Biochemist: The target is a VRR-NUC domain containing protein from an uncultured Caudovirales phage: MILERDIERYLVRRTIEHGGVAYKWVSPGRVGVADRIVLLPGGKVWFVELKTVKGRLSPWQKLFAAEMRRMGMNYIVLRSKEEVDQWFLDLTKT

The starting nanobody, numbered sequentially along its chain, is: QVQLQESGGGLVQAGGSLRLSCAASGRTISGYAMGWFRQAPGKEREFVAAISFSGVFTKYVDSVKGRFTISRDNSKNTVYLEMNSLKPEDTAVYYCGASFYGFGSAKDPDDYEYWGQGTQVTVSS

The two are predicted to dock like this:
Amino acid sequence: MILERDIERYLVRRTIEHGGVAYKWVSPGRVGVADRIVLLPGGKVWFVELKTVKGRLSPWQKLFAAEMRRMGMNYIVLRSKEEVDQWFLDLTKT
Amino acid sequence: QVQLQESGGGLVQAGGSLRLSCAASGRTISGYAMGWFRQAPGKEREFVAAISFSGVFTKYVDSVKGRFTISRDNSKNTVYLEMNSLKPEDTAVYYCGASFYGFGSAKDPDDYEYWGQGTQVTVSS
């Protein structure tokens, strides 16, 4: 069984390997923000939500995602170590 | 906002081929995972294929593997579905969708924020 924390730890490590940093963050008075802000070389900023395979976004997390979409921000939900790897490959091919 | 418009549907004989296009406007779709779904009368919308935002990763429902190919051209803000070896069972309205949550969520129609109006595909025996 893979826990959400295990996926998050993997994301942090893979981000470092790609020359970036994945900061844990909070927004006082605002629930549902993404688990990590991932900063990558070239001025790239990603809001990353971690979930297990069966995990669902809470209503507050959905509202946060909708704000990011409205603002044109980079946002993704990652559900496994494989998806973290796929995401980094996807980024390098863009 | 993203507006999606499917085209390329029609009537085709079994064994034939069609190419569907999904043109996006309003915003570039380069940051979205894209999917094709289909709906036959009296049935729920069924996942067909999805593609990651760069196009590197794809997934398909088992019944279309080897026959259908999803692709995208982000410079044209367009997604395609090449359909070969068509069967009467493929008859449906085909919908293109855009998912902000990314490729890992692309099989679930509830994780799509934008949908086209659909294009009819009819496969005669």
């Amino acid at each position: 069984m893979i826990l959400e924390r295990d996926i998050e730890r993997y994301l942090v490590r893979r981000t470092i390997e790609h020359g970036g940093v994945a900061y844990k963050w909070v927004s006082p008075g605002r629930v549902g923000v993404a688990d990590r802000i991932v900063l990558l070389p070239g001025g790239k900023v990603w809001f990353v939500e971690l979930k297990t395979v069966k995990g669902r976004l809470s209503p507050w997390q959905k509202l946060f995602a909708a704000e990011m979409r409205r603002m044109g921000m980079n946002y993704i939900v990652l559900r496994s170590k494989e998806e973290v790897d796929q995401w980094f490959l996807d980024l390098t091919k863009t | 906002q993203v507006q999606l418009q499917e085209s390329g549907g029609g009537l085709v004989q079994a064994g034939g081929s069609l190419r569907l296009s999904c043109a996006a406007s309003g915003r570039t779709i380069s940051g979205y995972a894209m999917g094709w779904f289909r709906q036959a009368p009296g049935k729920e919308r069924e996942f067909v294929a999805a593609i990651s935002f760069s196009g590197v990763f794809t997934k398909y429902v088992d019944s279309v593997k080897g026959r259908f190919t999803i692709s995208r051209d982000n410079s044209k803000n367009t997604v395609y579905l090449e359909m070969n070896s068509l069967k009467p069972e493929d008859t449906a309205v085909y919908y293109c969708g855009a998912s902000f949550y990314g490729f890992g969520s692309a099989k679930d129609p509830d994780d799509y924020e934008y949908w086209g109006q659909g294009t009819q595909v009819t496969v005669s025996s």

Structural biologist: All the structures and binding outcomes here are computer predictions, not measurements.

Biochemist: What does F100E do, in the binder's CDR3?

Structural biologist: It is predicted to diminish binding sharply, so the starting sequence remains the working design. F100 rests against the target's M68, R69 and Y75, whereas the mutant cannot be placed reliably. Glutamate probably suits this largely hydrophobic patch poorly, despite the nearby arginine.

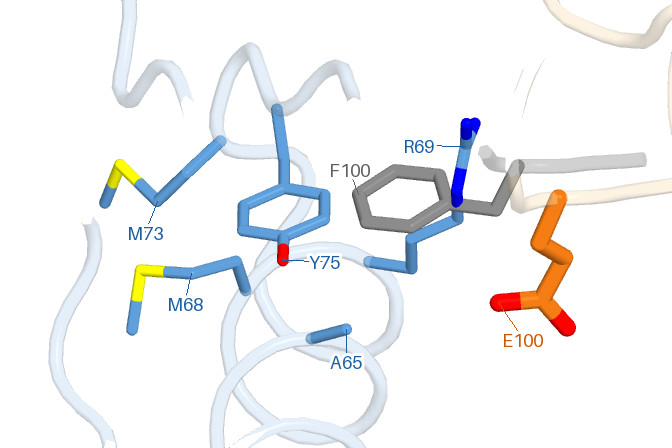
F100E near target M68, R69 and Y75, with the old side chain gray, the new one orange and target residues blue. The close-ups each come from a single predicted structure, whose polar contacts are dashed; the text counts only contacts that most of the models share.

Biochemist: What about F57Y/Y101R/D111S?

Structural biologist: A large predicted loss, with no dependable pose. In CDR2, F57 lies against target Q86 and L89. In CDR3, Y101 covers target L57, Y75 and V77, while D111 is peripheral. Putting arginine on that nonpolar surface could be costly, but the three mutations can't be separated.

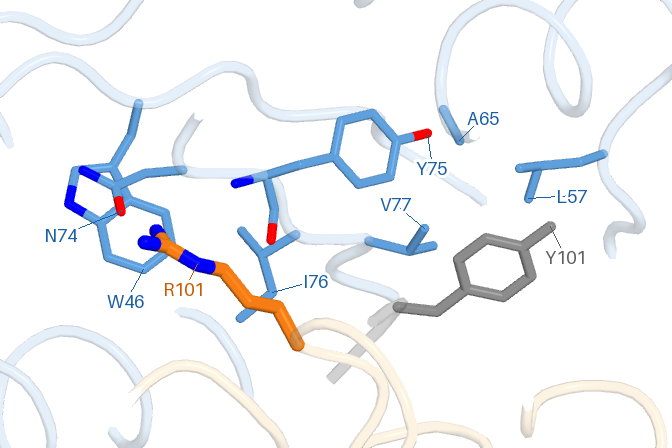
Y101R laid onto the earlier pose, near target L57, Y75 and V77.

Biochemist: And F57H alone?

Structural biologist: That is predicted to be beneficial, and it becomes the working design. Histidine keeps the contacts with Q86 and L89 on the target's C-terminal helix and adds a hydrogen bond to the Q86 backbone. A ring with polar nitrogens seems to suit this partly polar surface. Neighboring contacts adjust too: binder V56 reaches L89, and Y101 no longer leans on target L57.

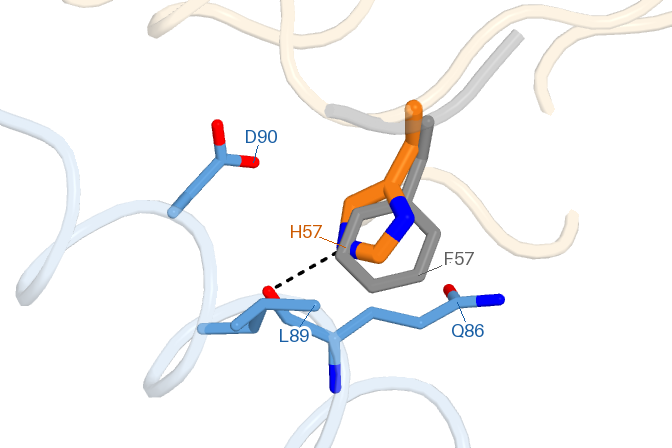
F57H beside target Q86, L89 and D90.

Biochemist: How does Y32Q/S54Q/V56Y compare with that?

Structural biologist: It is predicted to be neutral and isn't kept. In CDR1, Q32 touches target R69 as the tyrosine does. In CDR2, Q54 gives up serine's hydrogen bonds to target D90, and Y56 loses L89. The pose shifts, and binder T28 gains a backbone hydrogen bond with R69, which may compensate.

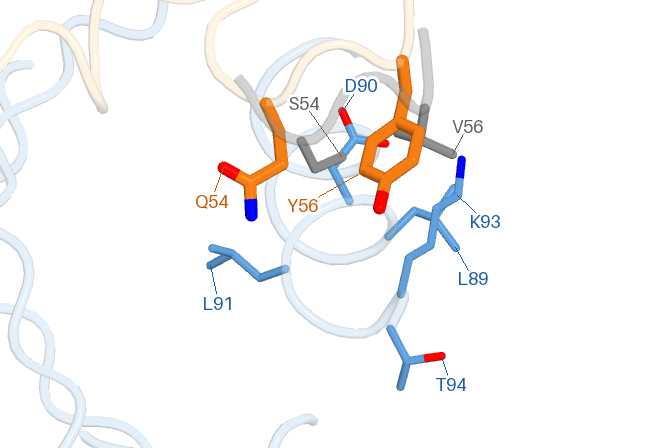
V56Y and S54Q near target L89, D90 and K93.

Biochemist: What happens with G31I/S52T/G102Q?

Structural biologist: It is computed to be highly unfavorable, and no convincing complex emerges. In the working design, the binder's G31 and G102 make backbone hydrogen bonds to target R69 and V77 respectively, and S52 bonds to D90. Larger side chains might crowd these close approaches, though I can't say which matters.

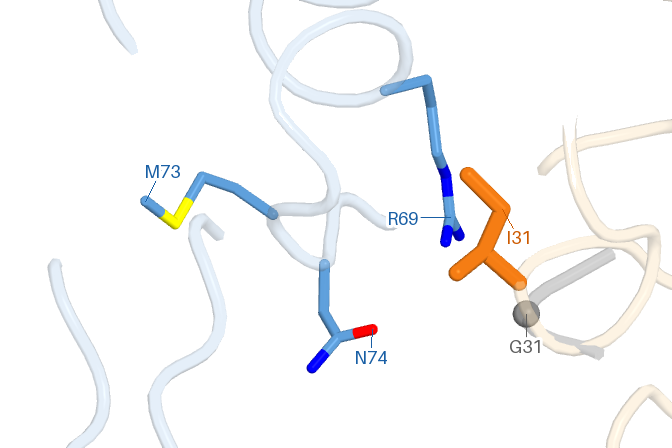
G31I laid onto the earlier pose, near target R69, M73 and N74.

Biochemist: And S54H/H57I/D110Q?

Structural biologist: That is predicted to be deleterious. H54 still hydrogen-bonds to target D90 and extends to L91 and T94, while binder F53 loses T94. I57 keeps touching Q86 and L89 but cannot make histidine's hydrogen bond, a plausible contributor. Position 110 in CDR3 only grazes target R56 either way.

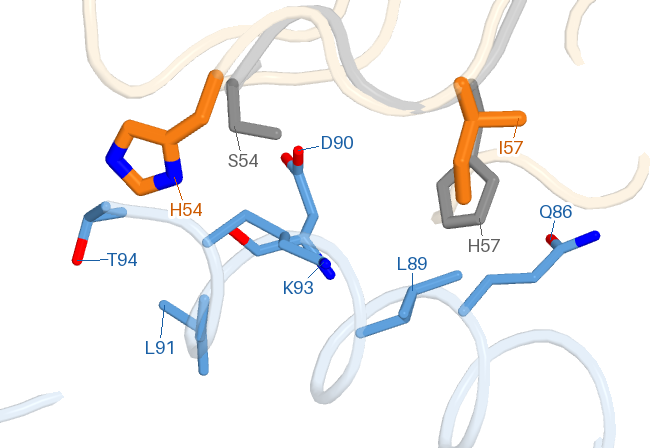
S54H and H57I along target Q86, L89, D90 and T94.

Biochemist: What do you see for G31F/Y101F/E113D?

Structural biologist: A steep predicted loss, without a trustworthy pose. Phenylalanine lacks the hydroxyl of Y101, which in the working design hydrogen-bonds to the backbone of target L57. E113, in CDR3, has a salt bridge to target K62 that a shorter acid might miss. G31 also gains bulk next to target R69, so there are several suspects.

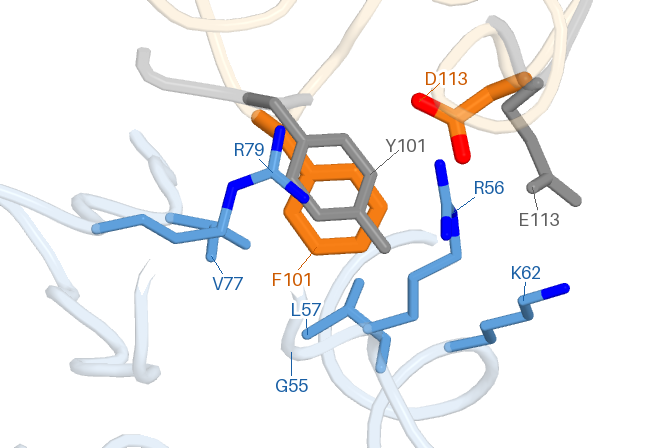
Y101F and E113D laid onto the earlier pose, near target R56, L57, K62 and V77.

Biochemist: How about Y32A/S54A/D110Y?

Structural biologist: It is computed to be unfavorable. A32 loses tyrosine's contact with target R69, and A54 keeps the backbone hydrogen bond to D90 but loses the one from serine's hydroxyl. Y110 gains contacts with target R56 and K62 and a bond to the L57 backbone, apparently not enough to compensate.

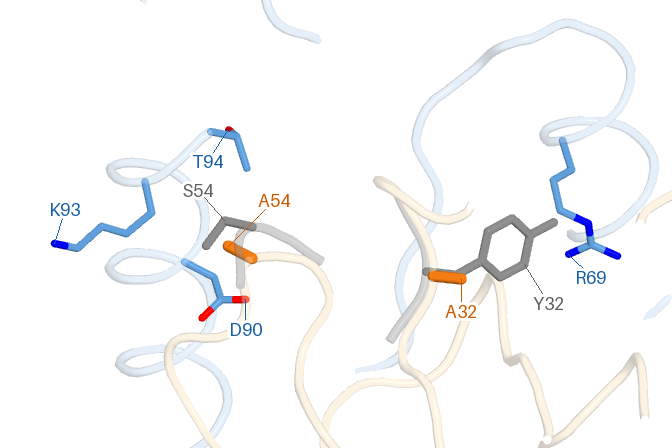
S54A and Y32A near target R69, D90 and K93.

Biochemist: What does Y101L do by itself?

Structural biologist: It is predicted to diminish binding greatly. Tyrosine contacts target R56, V77 and R79 and bonds to the L57 backbone. Leucine instead lies against Y75 and V77, with a backbone hydrogen bond to R79, and the nanobody docks differently. In this background, the tyrosine may help fix the orientation.

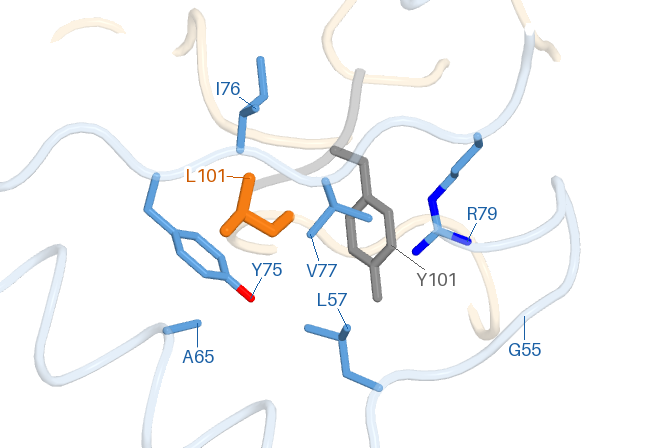
Y101L near target L57, Y75, V77 and R79.

Biochemist: And in the combination V56I/Y101L/S105G?

Structural biologist: Again a large predicted loss, in a different pose from the working design's. L101 makes the same contacts as in the single mutant. Binder residue 56 leaves target L89, D90 and K93 for E82 and E83. In CDR3, G105 loses serine's hydrogen bonds to target R79 and E83. Y101L alone could account for the result.

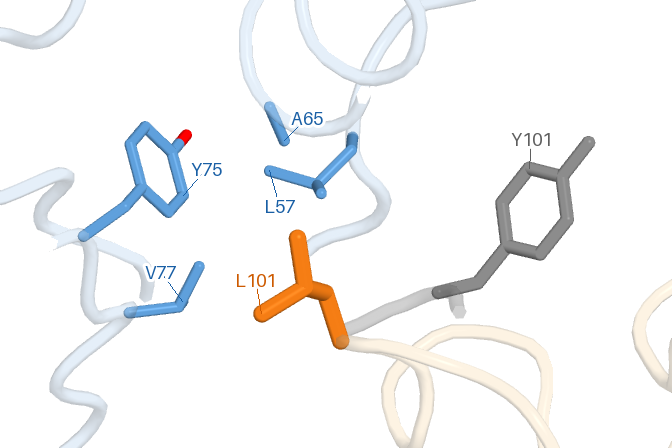
Y101L near target L57, Y75 and V77, with the old binder laid onto the new pose.

Biochemist: What is the effect of S52G?

Structural biologist: It is predicted to be strongly deleterious. Serine's hydrogen bond to target D90 disappears, and glycine makes no lasting contact. Binder V56 also loses L89 and D90, and H57 loses its bond to Q86. That small hydroxyl seems to hold much of CDR2 against the helix.

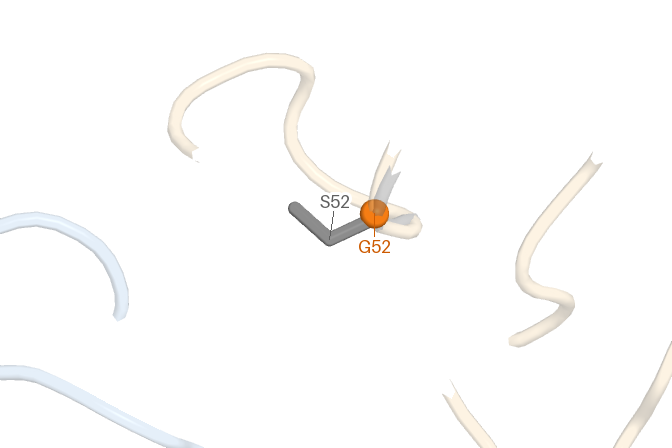
S52G with the old binder laid onto the new pose, and no target residue close enough to draw.

Biochemist: And D110Y alone?

Structural biologist: Essentially no predicted change, so it isn't adopted. Both side chains merely brush target R56. This suggests that the loss with Y32A/S54A/D110Y comes mainly from one or both alanines.

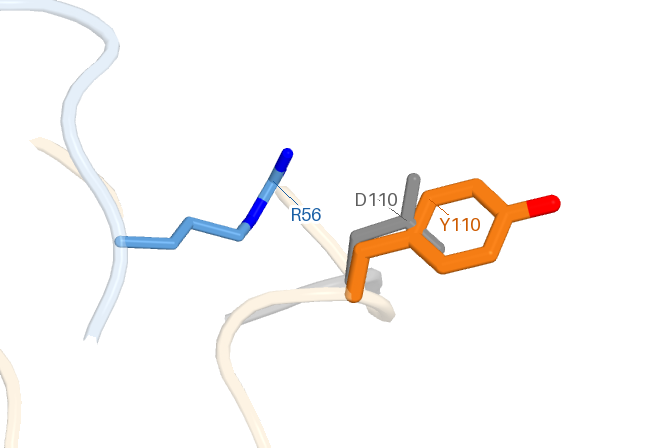
D110Y beside target R56.

Biochemist: How does V56L/Y101L/E113D fare?

Structural biologist: It is predicted to boost binding and becomes the working design. Binder L56 keeps the contact with target L89. L101 now sits against target L57, Y75 and V77, pairing backbone to backbone with the V77 strand. D113 forms a salt bridge with R69, replacing glutamate's with K62. Binder F100 also regains M68, and Y114 hydrogen-bonds to R69.

Biochemist: But Y101L is a predicted loss on its own.

Structural biologist: Yes, so its effect depends on context. One or both partners may favor a pose in which leucine fits the hydrophobic patch, but neither is isolated.

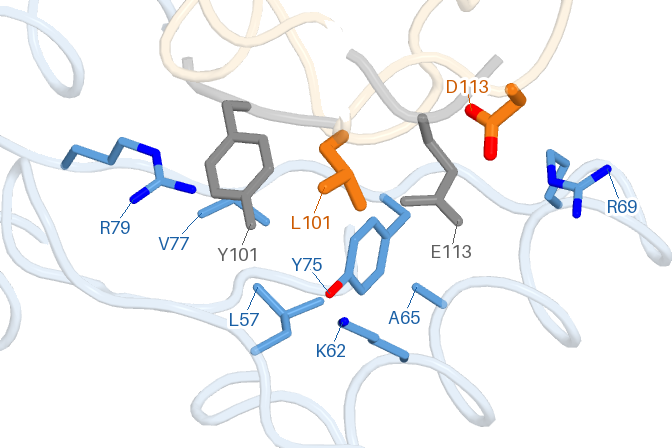
Y101L and E113D near target L57, K62, R69, Y75 and V77.

Biochemist: What about S99N/F103L/K107L, all in CDR3?

Structural biologist: A predicted gain, and this mutant is carried forward as the working design. The contacts don't explain it. F103 only skims target Q86, and none of the new residues touches the target consistently. An effect on the loop's shape is possible, but that is a guess.

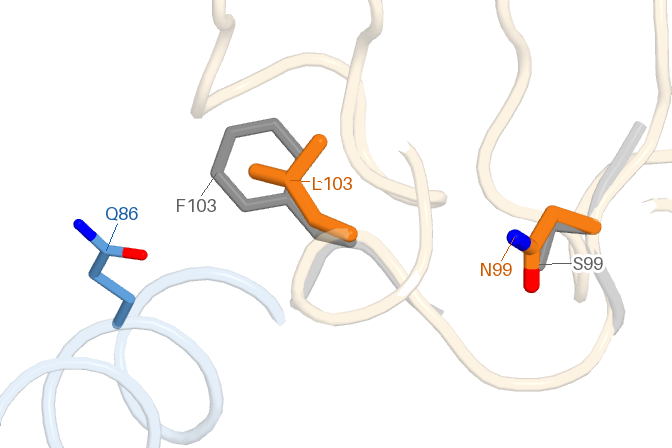
F103L and S99N, with target Q86.

Biochemist: Suppose we restore some starting residues, with L56V/H57F/D113E?

Structural biologist: That is computed to be very unfavorable. V56 keeps target K93 but loses L89. F57 stays against the helix, without the hydrogen bond that histidine now makes to target D90. E113 still touches R69 but forms no salt bridge. These residues appear to matter as a group, though their shares are unknown.

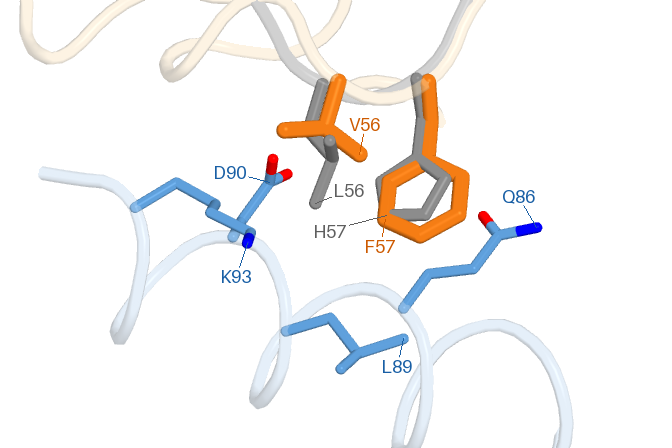
H57F and L56V beside target Q86, L89, D90 and K93.

Biochemist: What does L101I do?

Structural biologist: It is predicted to diminish binding. Isoleucine retains the contacts with target L57, Y75 and V77, including the backbone pairing, so no lost contact explains it. Branching closer to the backbone may fit this spot less well.

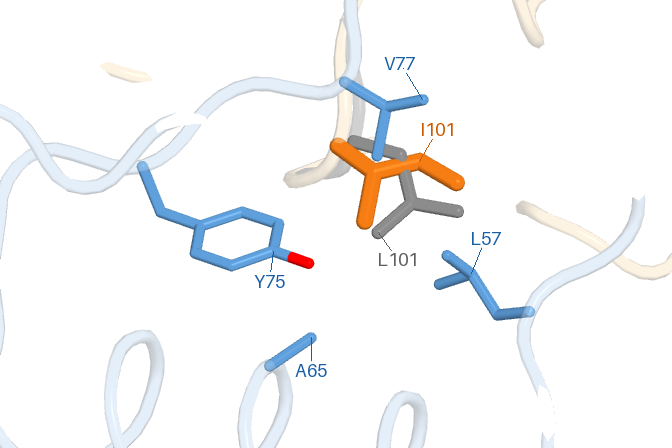
L101I against target L57, Y75 and V77.

Biochemist: And G55M/H57R/G104D?

Structural biologist: A large predicted loss, with no reliable placement. In the working design, G55 sits at the fringe near target K93, H57 bonds to D90, and the G104 backbone bonds to R79. Arginine could in principle pair with D90, but it is much longer than histidine, and replacing the glycines may strain both loops. The cause is unresolved.

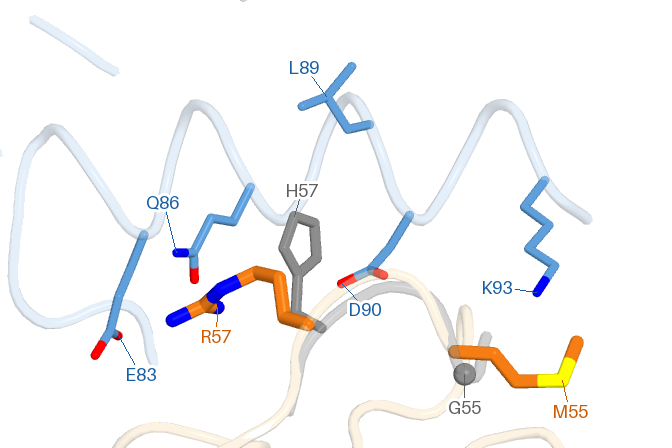
H57R and G55M laid onto the earlier pose, near target Q86, D90 and K93.

Biochemist: What happens with R27N/F100W/Y114K?

Structural biologist: It is predicted to be severely deleterious. In CDR1, N27 loses arginine's hydrogen bonds to the backbone of target R69 and R70. W100 keeps R69 but loses M68 and Y75, perhaps because it is too bulky. K114 loses tyrosine's contact and hydrogen bond with R69, and a positive charge is an unlikely partner for arginine. All three thin out the same region of the interface.

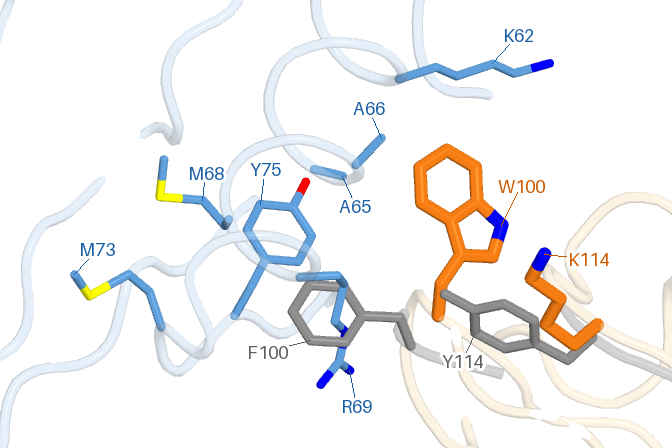
F100W and Y114K near target M68, R69 and Y75.

Biochemist: How about S54G/F100Y/L101V?

Structural biologist: It is computed to be strongly unfavorable. G54 loses serine's hydrogen bond to target D90, and the shorter V101 no longer reaches target L57. Y100 keeps phenylalanine's contacts and adds hydrogen bonds to the M68 and M73 backbones, yet binder H57 loses its bond to D90 and Y114 its bond to R69. The losses seem to dominate, so Y100 itself can't be judged.

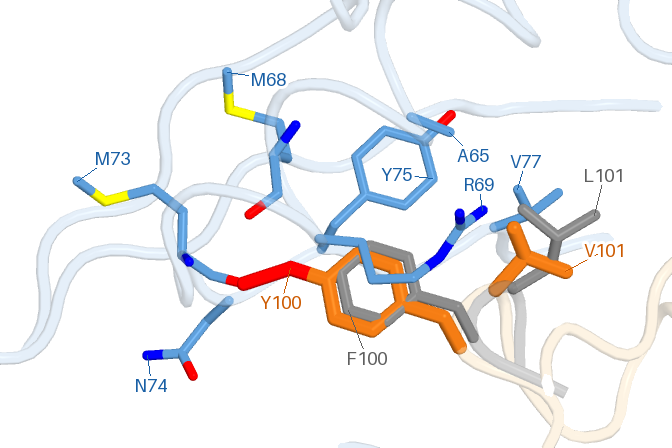
F100Y and L101V near target M68, M73, Y75 and V77.

Biochemist: Which design comes out best overall?

Structural biologist: The one carrying V56L/F57H/S99N/Y101L/F103L/K107L/E113D, a large predicted gain over the start, with a confidently modelled interface: QVQLQESGGGLVQAGGSLRLSCAASGRTISGYAMGWFRQAPGKEREFVAAISFSGLHTKYVDSVKGRFTISRDNSKNTVYLEMNSLKPEDTAVYYCGANFLGLGSALDPDDYDYWGQGTQVTVSS

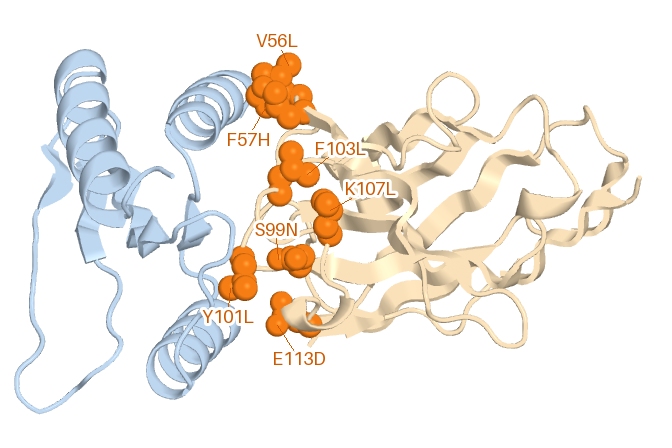
The final complex, with the target pale blue, the binder pale orange and side chains that differ from the start as orange spheres.

Biochemist: So what does this target want from a binder?

Structural biologist: The predictions favor covering three areas. On the target's C-terminal helix, D90 takes hydrogen bonds from the binder's S52, S54 and H57, with the clearest evidence for serine at 52 and histidine at 57. Hydrophobic residues flank them: binder F53 against target W46 and W87, and L56 against L89.

The patch formed by target L57, M68, Y75 and V77 favors phenylalanine at binder position 100 and leucine at 101, though that leucine is favorable only in designs that also have L56 and D113. Backbone pairing with V77 and hydrogen bonds from binder G104 and S105 to target R79 complete this area.

Target R69 is surrounded by the binder's Y32, Y114 and salt-bridging D113, with R27 bonding to its backbone.

The predictions argue against glutamate at 100, isoleucine at 101 and removing the hydroxyl at 52. Replacing the interface glycines 31, 55, 102 and 104 also looks risky, although those mutations appear only in combinations. Extra hydrogen bonds at one spot are no guarantee of a predicted gain when contacts elsewhere give way.